Scientist: The target is a bacterial acyl CoA binding protein: MSTLAEQFKTAQEEVVQLNDAPDVQTKLKLYALYKQSSDGDVSGDRPSAINFVAQAKYDAWAKLKGTSNDDAMTQYVALVEELKKNDQ

The starting nanobody is: QLQLVESGGGLVQPGGSLRLSCEASGFPISSLVMYWYRQAPGKQRELVAFIAWDGTIAYADSVKGRFTISRDNAKNTVYLQMNSLRPEDTAIYYCVTHELGLLRGSYYWGKGTPVTVSS

Here is the predicted structure of the unmutated complex.
């Protein structure tokens, strides 16, 4: 049985190998879970509205404030596993 | 592979109109942020307008009320309707998109379409 950290690293590799790219909302969720797992709670200034993608990424990460690193890793791994099932 | 092709540029007199088109291939524009940028000779590139995946639209102050961005998802094409053109609108206009990557994203630029507003 691999560790959670090993599962998280594997999931990162697997998600970029999907045949069908995830939709925008799923990409934002994956990004947010990755940032929460790696960096913890959202930090830095919210990007301005003219930087639409950067602002969307910041806001998705901000919604996870208070989620532990381990919980975020677990959710990331589970989401990638769900995406793999639908990629059959 | 994502590709962007602009068209519709040309020479027009002040007060005239042009409609720029940007046809995308390789990815649906309904999942992208689509931008128009412009670069005048000797100046830095500047944002003109964008339309985001959720339909959010923004304009640079210098073009508000004169330019309109729109899209046709069935044709995978973004448009910039430019009315009341002024000499300061003279520039190469670029269609640009930001592909939302999972950990990193990339900007993709078209080759540009020149617009000249002159008497």
């Amino acid at each position: 049985m691999s560790t959670l950290a090993e599962q998280f690293k594997t999931a990162q590799e697997e998600v970029v190998q999907l045949n069908d790219a995830p939709d925008v909302q799923t990409k934002l969720k994956l990004y947010a879970l990755y940032k929460q797992s790696s960096d913890g709670d959202v930090s830095g200034d919210r990007p301005s509205a003219i930087n639409f993608v950067a602002q969307a990424k910041y806001d998705a990460w901000a919604k996870l404030k208070g989620t532990s690193n381990d919980d975020a890793m677990t959710q990331y791994v589970a989401l990638v596993e769900e995406l793999k099932k639908n990629d059959q | 592979q994502l590709q962007l092709v602009e068209s519709g540029g040309g020479l027009v007199q002040p007060g005239g109109s042009l409609r720029l088109s940007c046809e995308a291939s390789g990815f649906p524009i309904s999942s992208l942020v689509m931008y128009w940028y412009r670069q005048a000779p000797g100046k830095q590139r500047e944002l003109v307008a964008f339309i985001a995946w959720d339909g959010t639209i923004a304009y640079a102050d210098s073009v508000k009320g004169r330019f309109t961005i729109s899209r046709d998802n069935a044709k995978n094409t973004v448009y910039l309707q430019m009315n009341s053109l002024r000499p300061e609108d003279t520039a190469i206009y670029y269609c640009v998109t930001h592909e939302l990557g999972l950990l990193r994203g990339s900007y993709y630029w078209g080759k540009g379409t020149p617009v000249t507003v002159s008497s």

Colleague: All the structures and binding effects here are computed estimates, and confirming them would take experiments.

Scientist: Numbering each chain sequentially, the first variant changes the binder's aspartate 54 to leucine in CDR2 and glutamate 99 to threonine in CDR3. What happens?

Colleague: Computed binding goes down. In the parent sequence, Asp54 rests against the target's Phe52, and Glu99 grazes its Lys27. The variant has no reliable modelled position on the target, so contacts can't explain the drop, and neither substitution can be singled out.

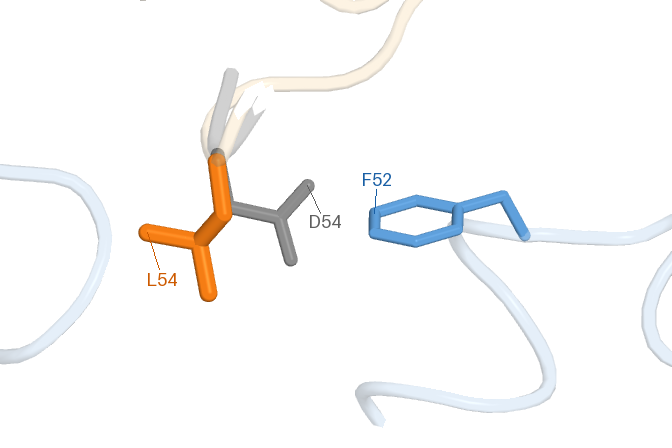
Aspartate 54 to leucine near target Phe52, overlaid on the parent's pose, with the old side chain gray, the new one orange and the target's residues blue. Throughout, dashed lines are the polar contacts of just the one model drawn; only those that persist from model to model count as bonds in the text.

Scientist: What about histidine 98 to valine, in CDR3?

Colleague: That lowers computed binding too. His98 lies against the target's Val53. The shorter valine may fail to fill that space, though the variant's pose is too uncertain to tell.

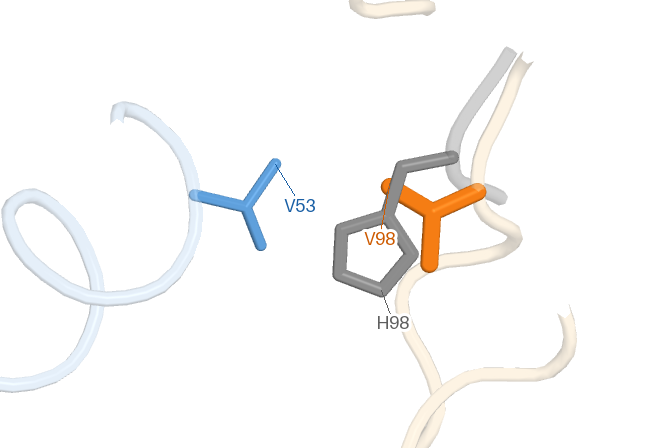
Histidine 98 to valine, beside target Val53.

Scientist: And alanine 58 to tyrosine, in CDR2?

Colleague: Computed binding goes up. Ala58 has no consistent contact, whereas Tyr58 reaches the target's Ile50. Covering that hydrophobic loop residue with a ring seems to outweigh losses elsewhere: binder Val33 leaves target Val53, and binder Leu103 leaves target Tyr34. Tyr58 joins the parent sequence.

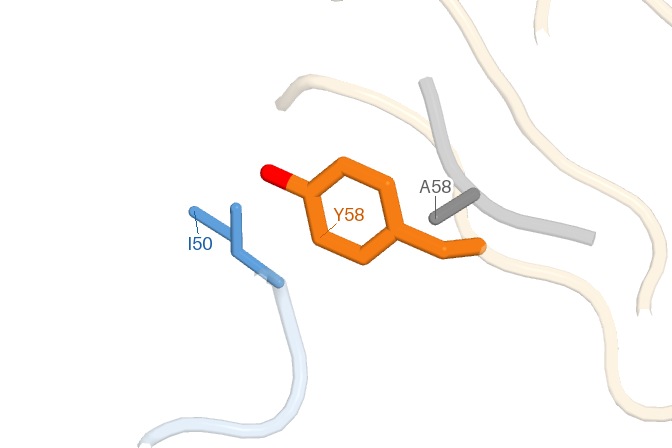
Alanine 58 to tyrosine, beside target Ile50.

Scientist: How does aspartate 54 to tyrosine fare?

Colleague: Computed binding falls, so Asp54 stays. In this parent the aspartate only brushes the target's Phe52, and the tyrosine just skims its Gln25 instead. The ring apparently adds bulk without finding a surface to cover.

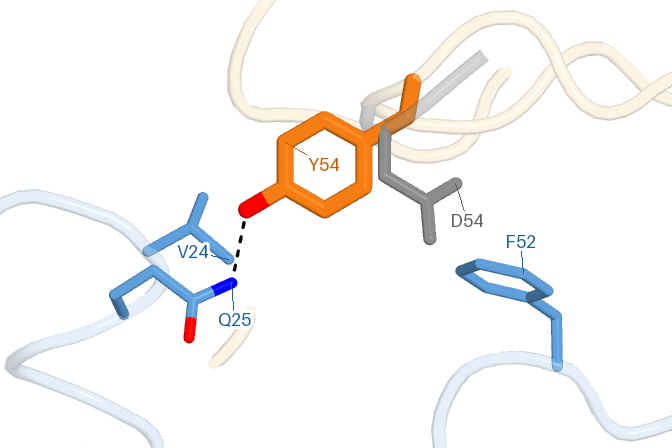
Aspartate 54 to tyrosine, with target Val24, Gln25 and Phe52.

Scientist: Suppose we combine serine 31 to glutamate in CDR1 with leucine 100 to phenylalanine in CDR3?

Colleague: Together they raise computed binding, and both are carried forward. Ser31 has no stable partner, but Glu31 sits against the target's Asp23 and Val24 and hydrogen-bonds to the Val24 backbone. That is the start of a helix, where free backbone amides often suit a carboxylate. Phe100 keeps leucine's backbone hydrogen bond to target Lys27 and its contacts with Lys27, Leu28 and Lys57, while trading Val24 for Val53. Either substitution, or both, could supply the gain.

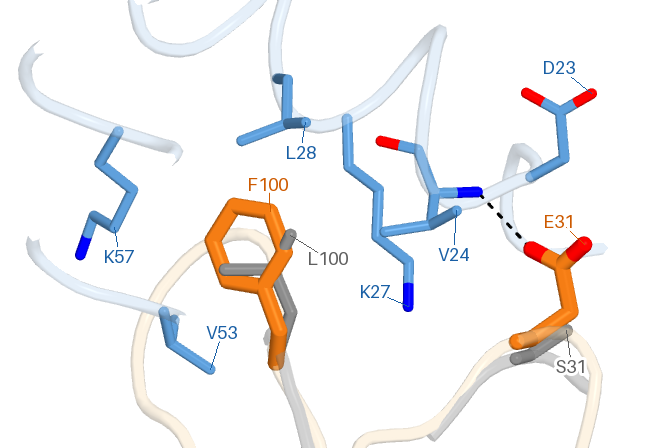
Serine 31 to glutamate and leucine 100 to phenylalanine, with target Asp23, Val24, Lys27, Leu28, Val53 and Lys57.

Scientist: Back in CDR2, what does phenylalanine 50 to isoleucine do?

Colleague: It sends computed binding sharply down. The binder's Phe50 spans the target's Ile50 and Phe52, while isoleucine reaches only Ile50. Losing the contact between the aromatic rings is the likely cost.

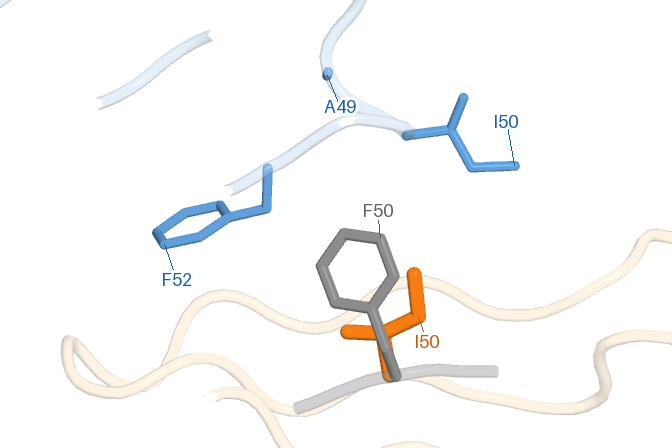
Phenylalanine 50 to isoleucine, with target Ala49, Ile50 and Phe52.

Scientist: And aspartate 54 to tyrosine again, now that the parent sequence has Glu31 and Phe100?

Colleague: This time computed binding drops steeply. Asp54 makes only glancing contact with the target's Phe52, and the variant can't be placed with confidence, so the size of the drop is unexplained.

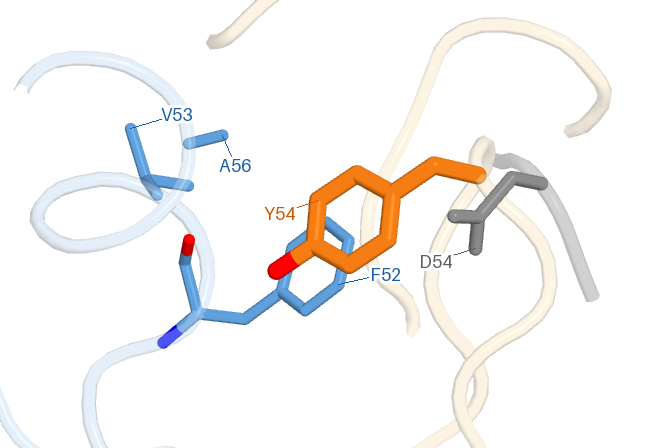
Aspartate 54 to tyrosine, overlaid on the parent's pose, with target Phe52, Val53 and Ala56.

Scientist: What about tyrosine 58 to phenylalanine together with phenylalanine 100 to tryptophan?

Colleague: Computed binding holds about level, and the parent sequence is kept. Phe58 still meets the target's Ile50, which suggests the hydroxyl is dispensable. Trp100 retains phenylalanine's contacts and adds target Val24. Both positions seem to accept another ring, although opposing effects could be cancelling.

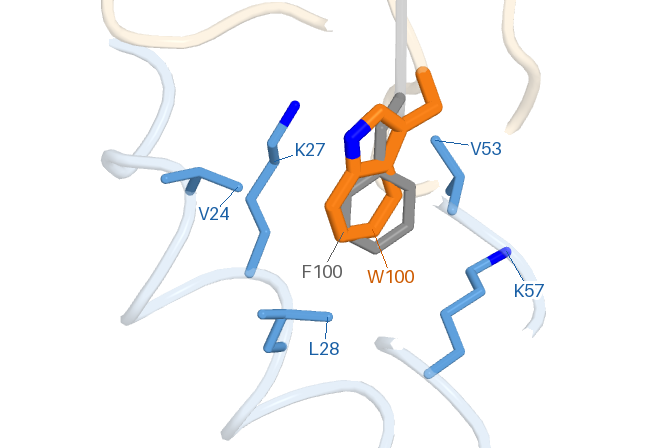
Phenylalanine 100 to tryptophan, with target Val24, Lys27, Leu28, Val53 and Lys57.

Scientist: Take threonine 56 to isoleucine in CDR2, with phenylalanine 100 to leucine. How does that compare?

Colleague: Down goes computed binding. Ile56 touches the target's Phe52 as threonine does. Leu100 keeps the backbone hydrogen bond but loses target Val53, while binder Leu102 picks up target Val16. Phenylalanine's longer reach may matter, but position 56 could also be responsible.

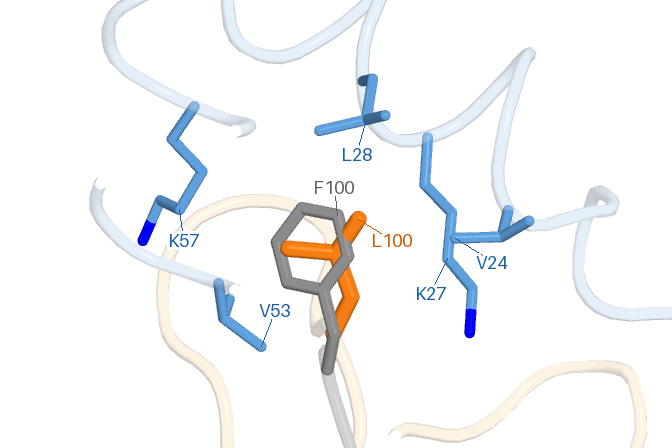
Phenylalanine 100 to leucine, with target Val24, Lys27, Leu28, Val53 and Lys57.

Scientist: And threonine 56 to aspartate, paired with leucine 103 to valine in CDR3?

Colleague: The pair lowers computed binding. In the parent sequence, Thr56 leans on the target's Phe52 and Leu103 on its Val16, and both contacts become faint in the variant. A carboxylate is a poor partner for an aromatic face and valine is shorter than leucine, so each plausibly contributes.

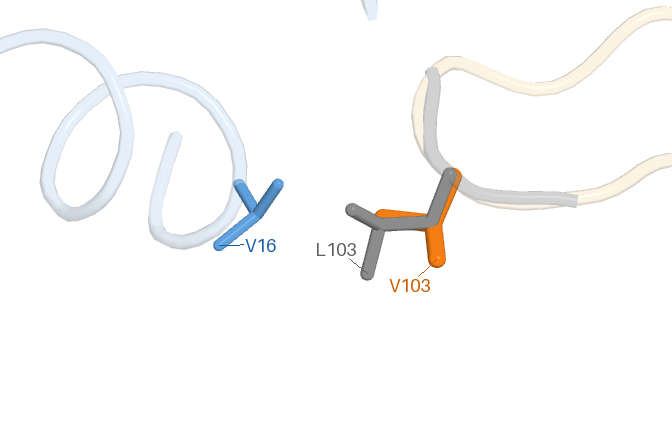
Leucine 103 to valine, beside target Val16.

Scientist: What comes of glycine 105 to aspartate, also in CDR3?

Colleague: Computed binding rises. Glycine has no lasting contact, whereas Asp105 forms a salt bridge with the target's Lys57, a helix residue that binder Phe100 already touches. This substitution stands alone, so the gain is its own, probably through that charge pairing. The parent sequence now includes Asp105.

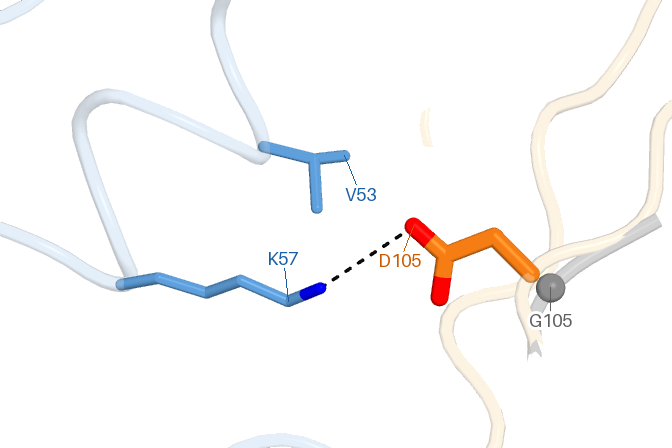
Glycine 105 to aspartate, with target Val53 and Lys57.

Scientist: How about aspartate 54 to proline?

Colleague: Computed binding declines. Both residues sit against the target's Phe52, so the contacts offer no explanation. Proline may strain the loop, but leucine and tyrosine also appear here in poorer variants, so perhaps the position simply prefers a small polar or charged residue.

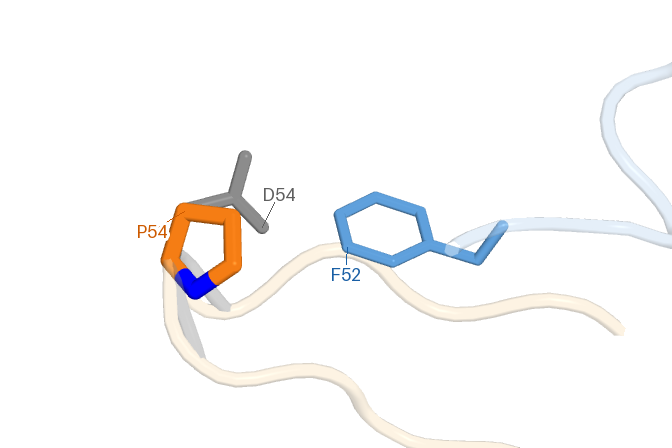
Aspartate 54 to proline, beside target Phe52.

Scientist: And next door, tryptophan 53 to aspartate?

Colleague: There is a large fall in computed binding. Trp53 covers the target's Val24, Phe52, Val53 and Ala56, and no dependable pose emerges with aspartate. A small charged side chain presumably can't replace a broad ring on that nonpolar patch.

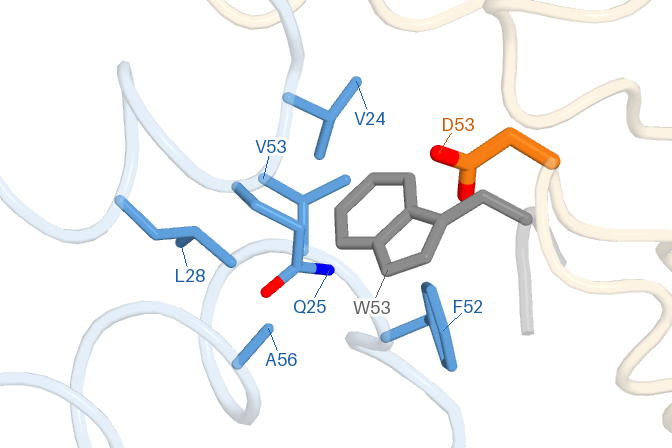
Tryptophan 53 to aspartate, with target residues including Val24, Phe52, Val53 and Ala56.

Scientist: What does alanine 52 to phenylalanine do in the same loop?

Colleague: Computed binding goes far down. The binder's Ala52 already touches the target's Phe52 with only a methyl group for a side chain. There is probably no room for a ring, though the variant gives no trustworthy pose to check.

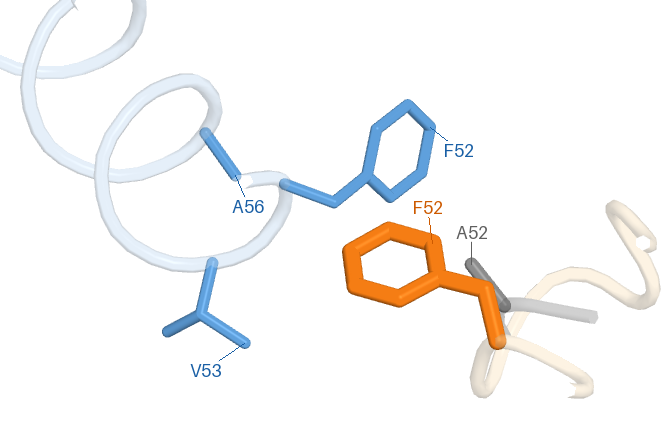
Alanine 52 to phenylalanine, with target Phe52, Val53 and Ala56.

Scientist: And leucine 103 to tryptophan?

Colleague: Computed binding is essentially unchanged, so Leu103 stays. Leucine contacts the target's Val16, and tryptophan extends to its Gln12 and Tyr34 as well. There seems to be room here, but touching more surface brings no clear benefit.

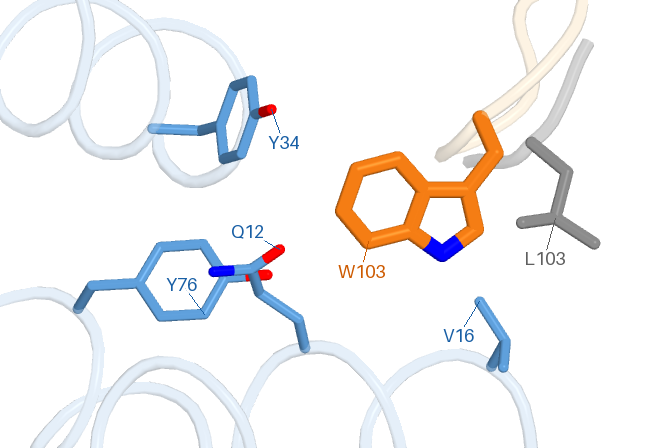
Leucine 103 to tryptophan, with target Gln12, Val16, Tyr34 and Tyr76.

Scientist: What happens with phenylalanine 100 to tyrosine plus aspartate 105 to isoleucine?

Colleague: They take computed binding down a long way. Ile105 gives up the salt bridge to the target's Lys57 and finds no steady partner. Tyr100 keeps target Lys27 and Val53, including the backbone hydrogen bond, but loses Leu28 and Lys57. Binder Leu102 gains target Val16, evidently too little to compensate. Releasing Lys57 at both positions may be the main cost, but the two effects can't be separated.

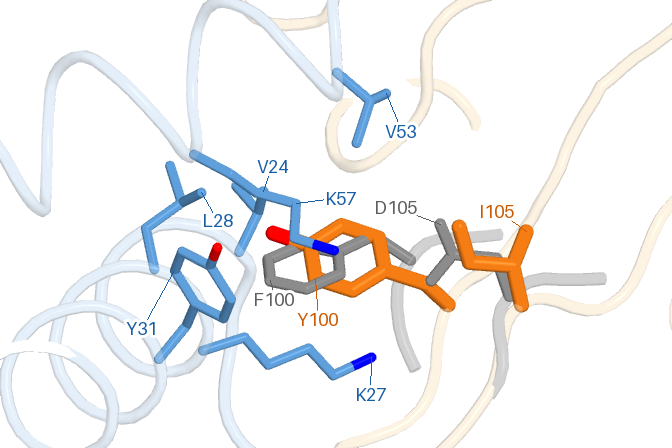
Phenylalanine 100 to tyrosine and aspartate 105 to isoleucine, with target residues including Lys27, Leu28, Val53 and Lys57.

Scientist: Which design comes out best overall?

Colleague: The one carrying Glu31, Tyr58, Phe100 and Asp105. Its computed binding is far above the start's, and its interface is predicted with moderate confidence. Its sequence is: QLQLVESGGGLVQPGGSLRLSCEASGFPISELVMYWYRQAPGKQRELVAFIAWDGTIYYADSVKGRFTISRDNAKNTVYLQMNSLRPEDTAIYYCVTHEFGLLRDSYYWGKGTPVTVSS

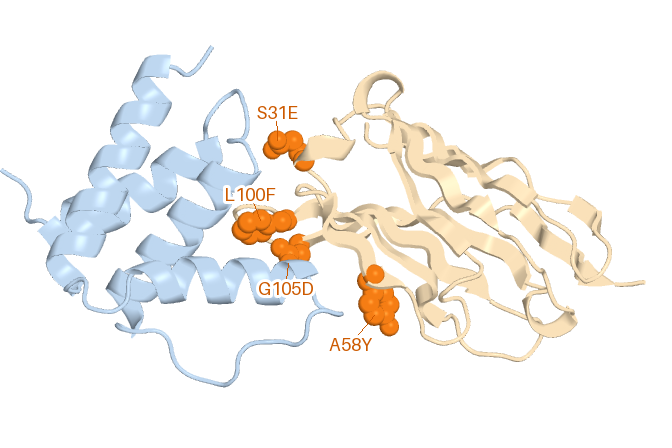
The whole final complex, with the target pale blue, the binder pale orange and side chains that differ from the start as orange spheres.

Scientist: So what does this target want from a binder?

Colleague: The predictions favor aromatic cover for the target's hydrophobic patch around Ile50, Phe52 and Val53. The binder supplies it with Phe50, Trp53 and a ring at 58, supported by a small Ala52 and by His98. Around that core they favor Asp105 opposite target Lys57. Glu31 at the target's Val24 backbone and Phe100 between its helices are favored as a pair, and tryptophan appears tolerated at 100 and 103.

They argue against shrinking binder positions 50 or 98, putting aspartate at 53, crowding 52, or replacing Asp54 with tyrosine or proline. Paired substitutions also suggest caution about replacing Thr56, shortening Leu103 or giving up the contacts with target Lys57.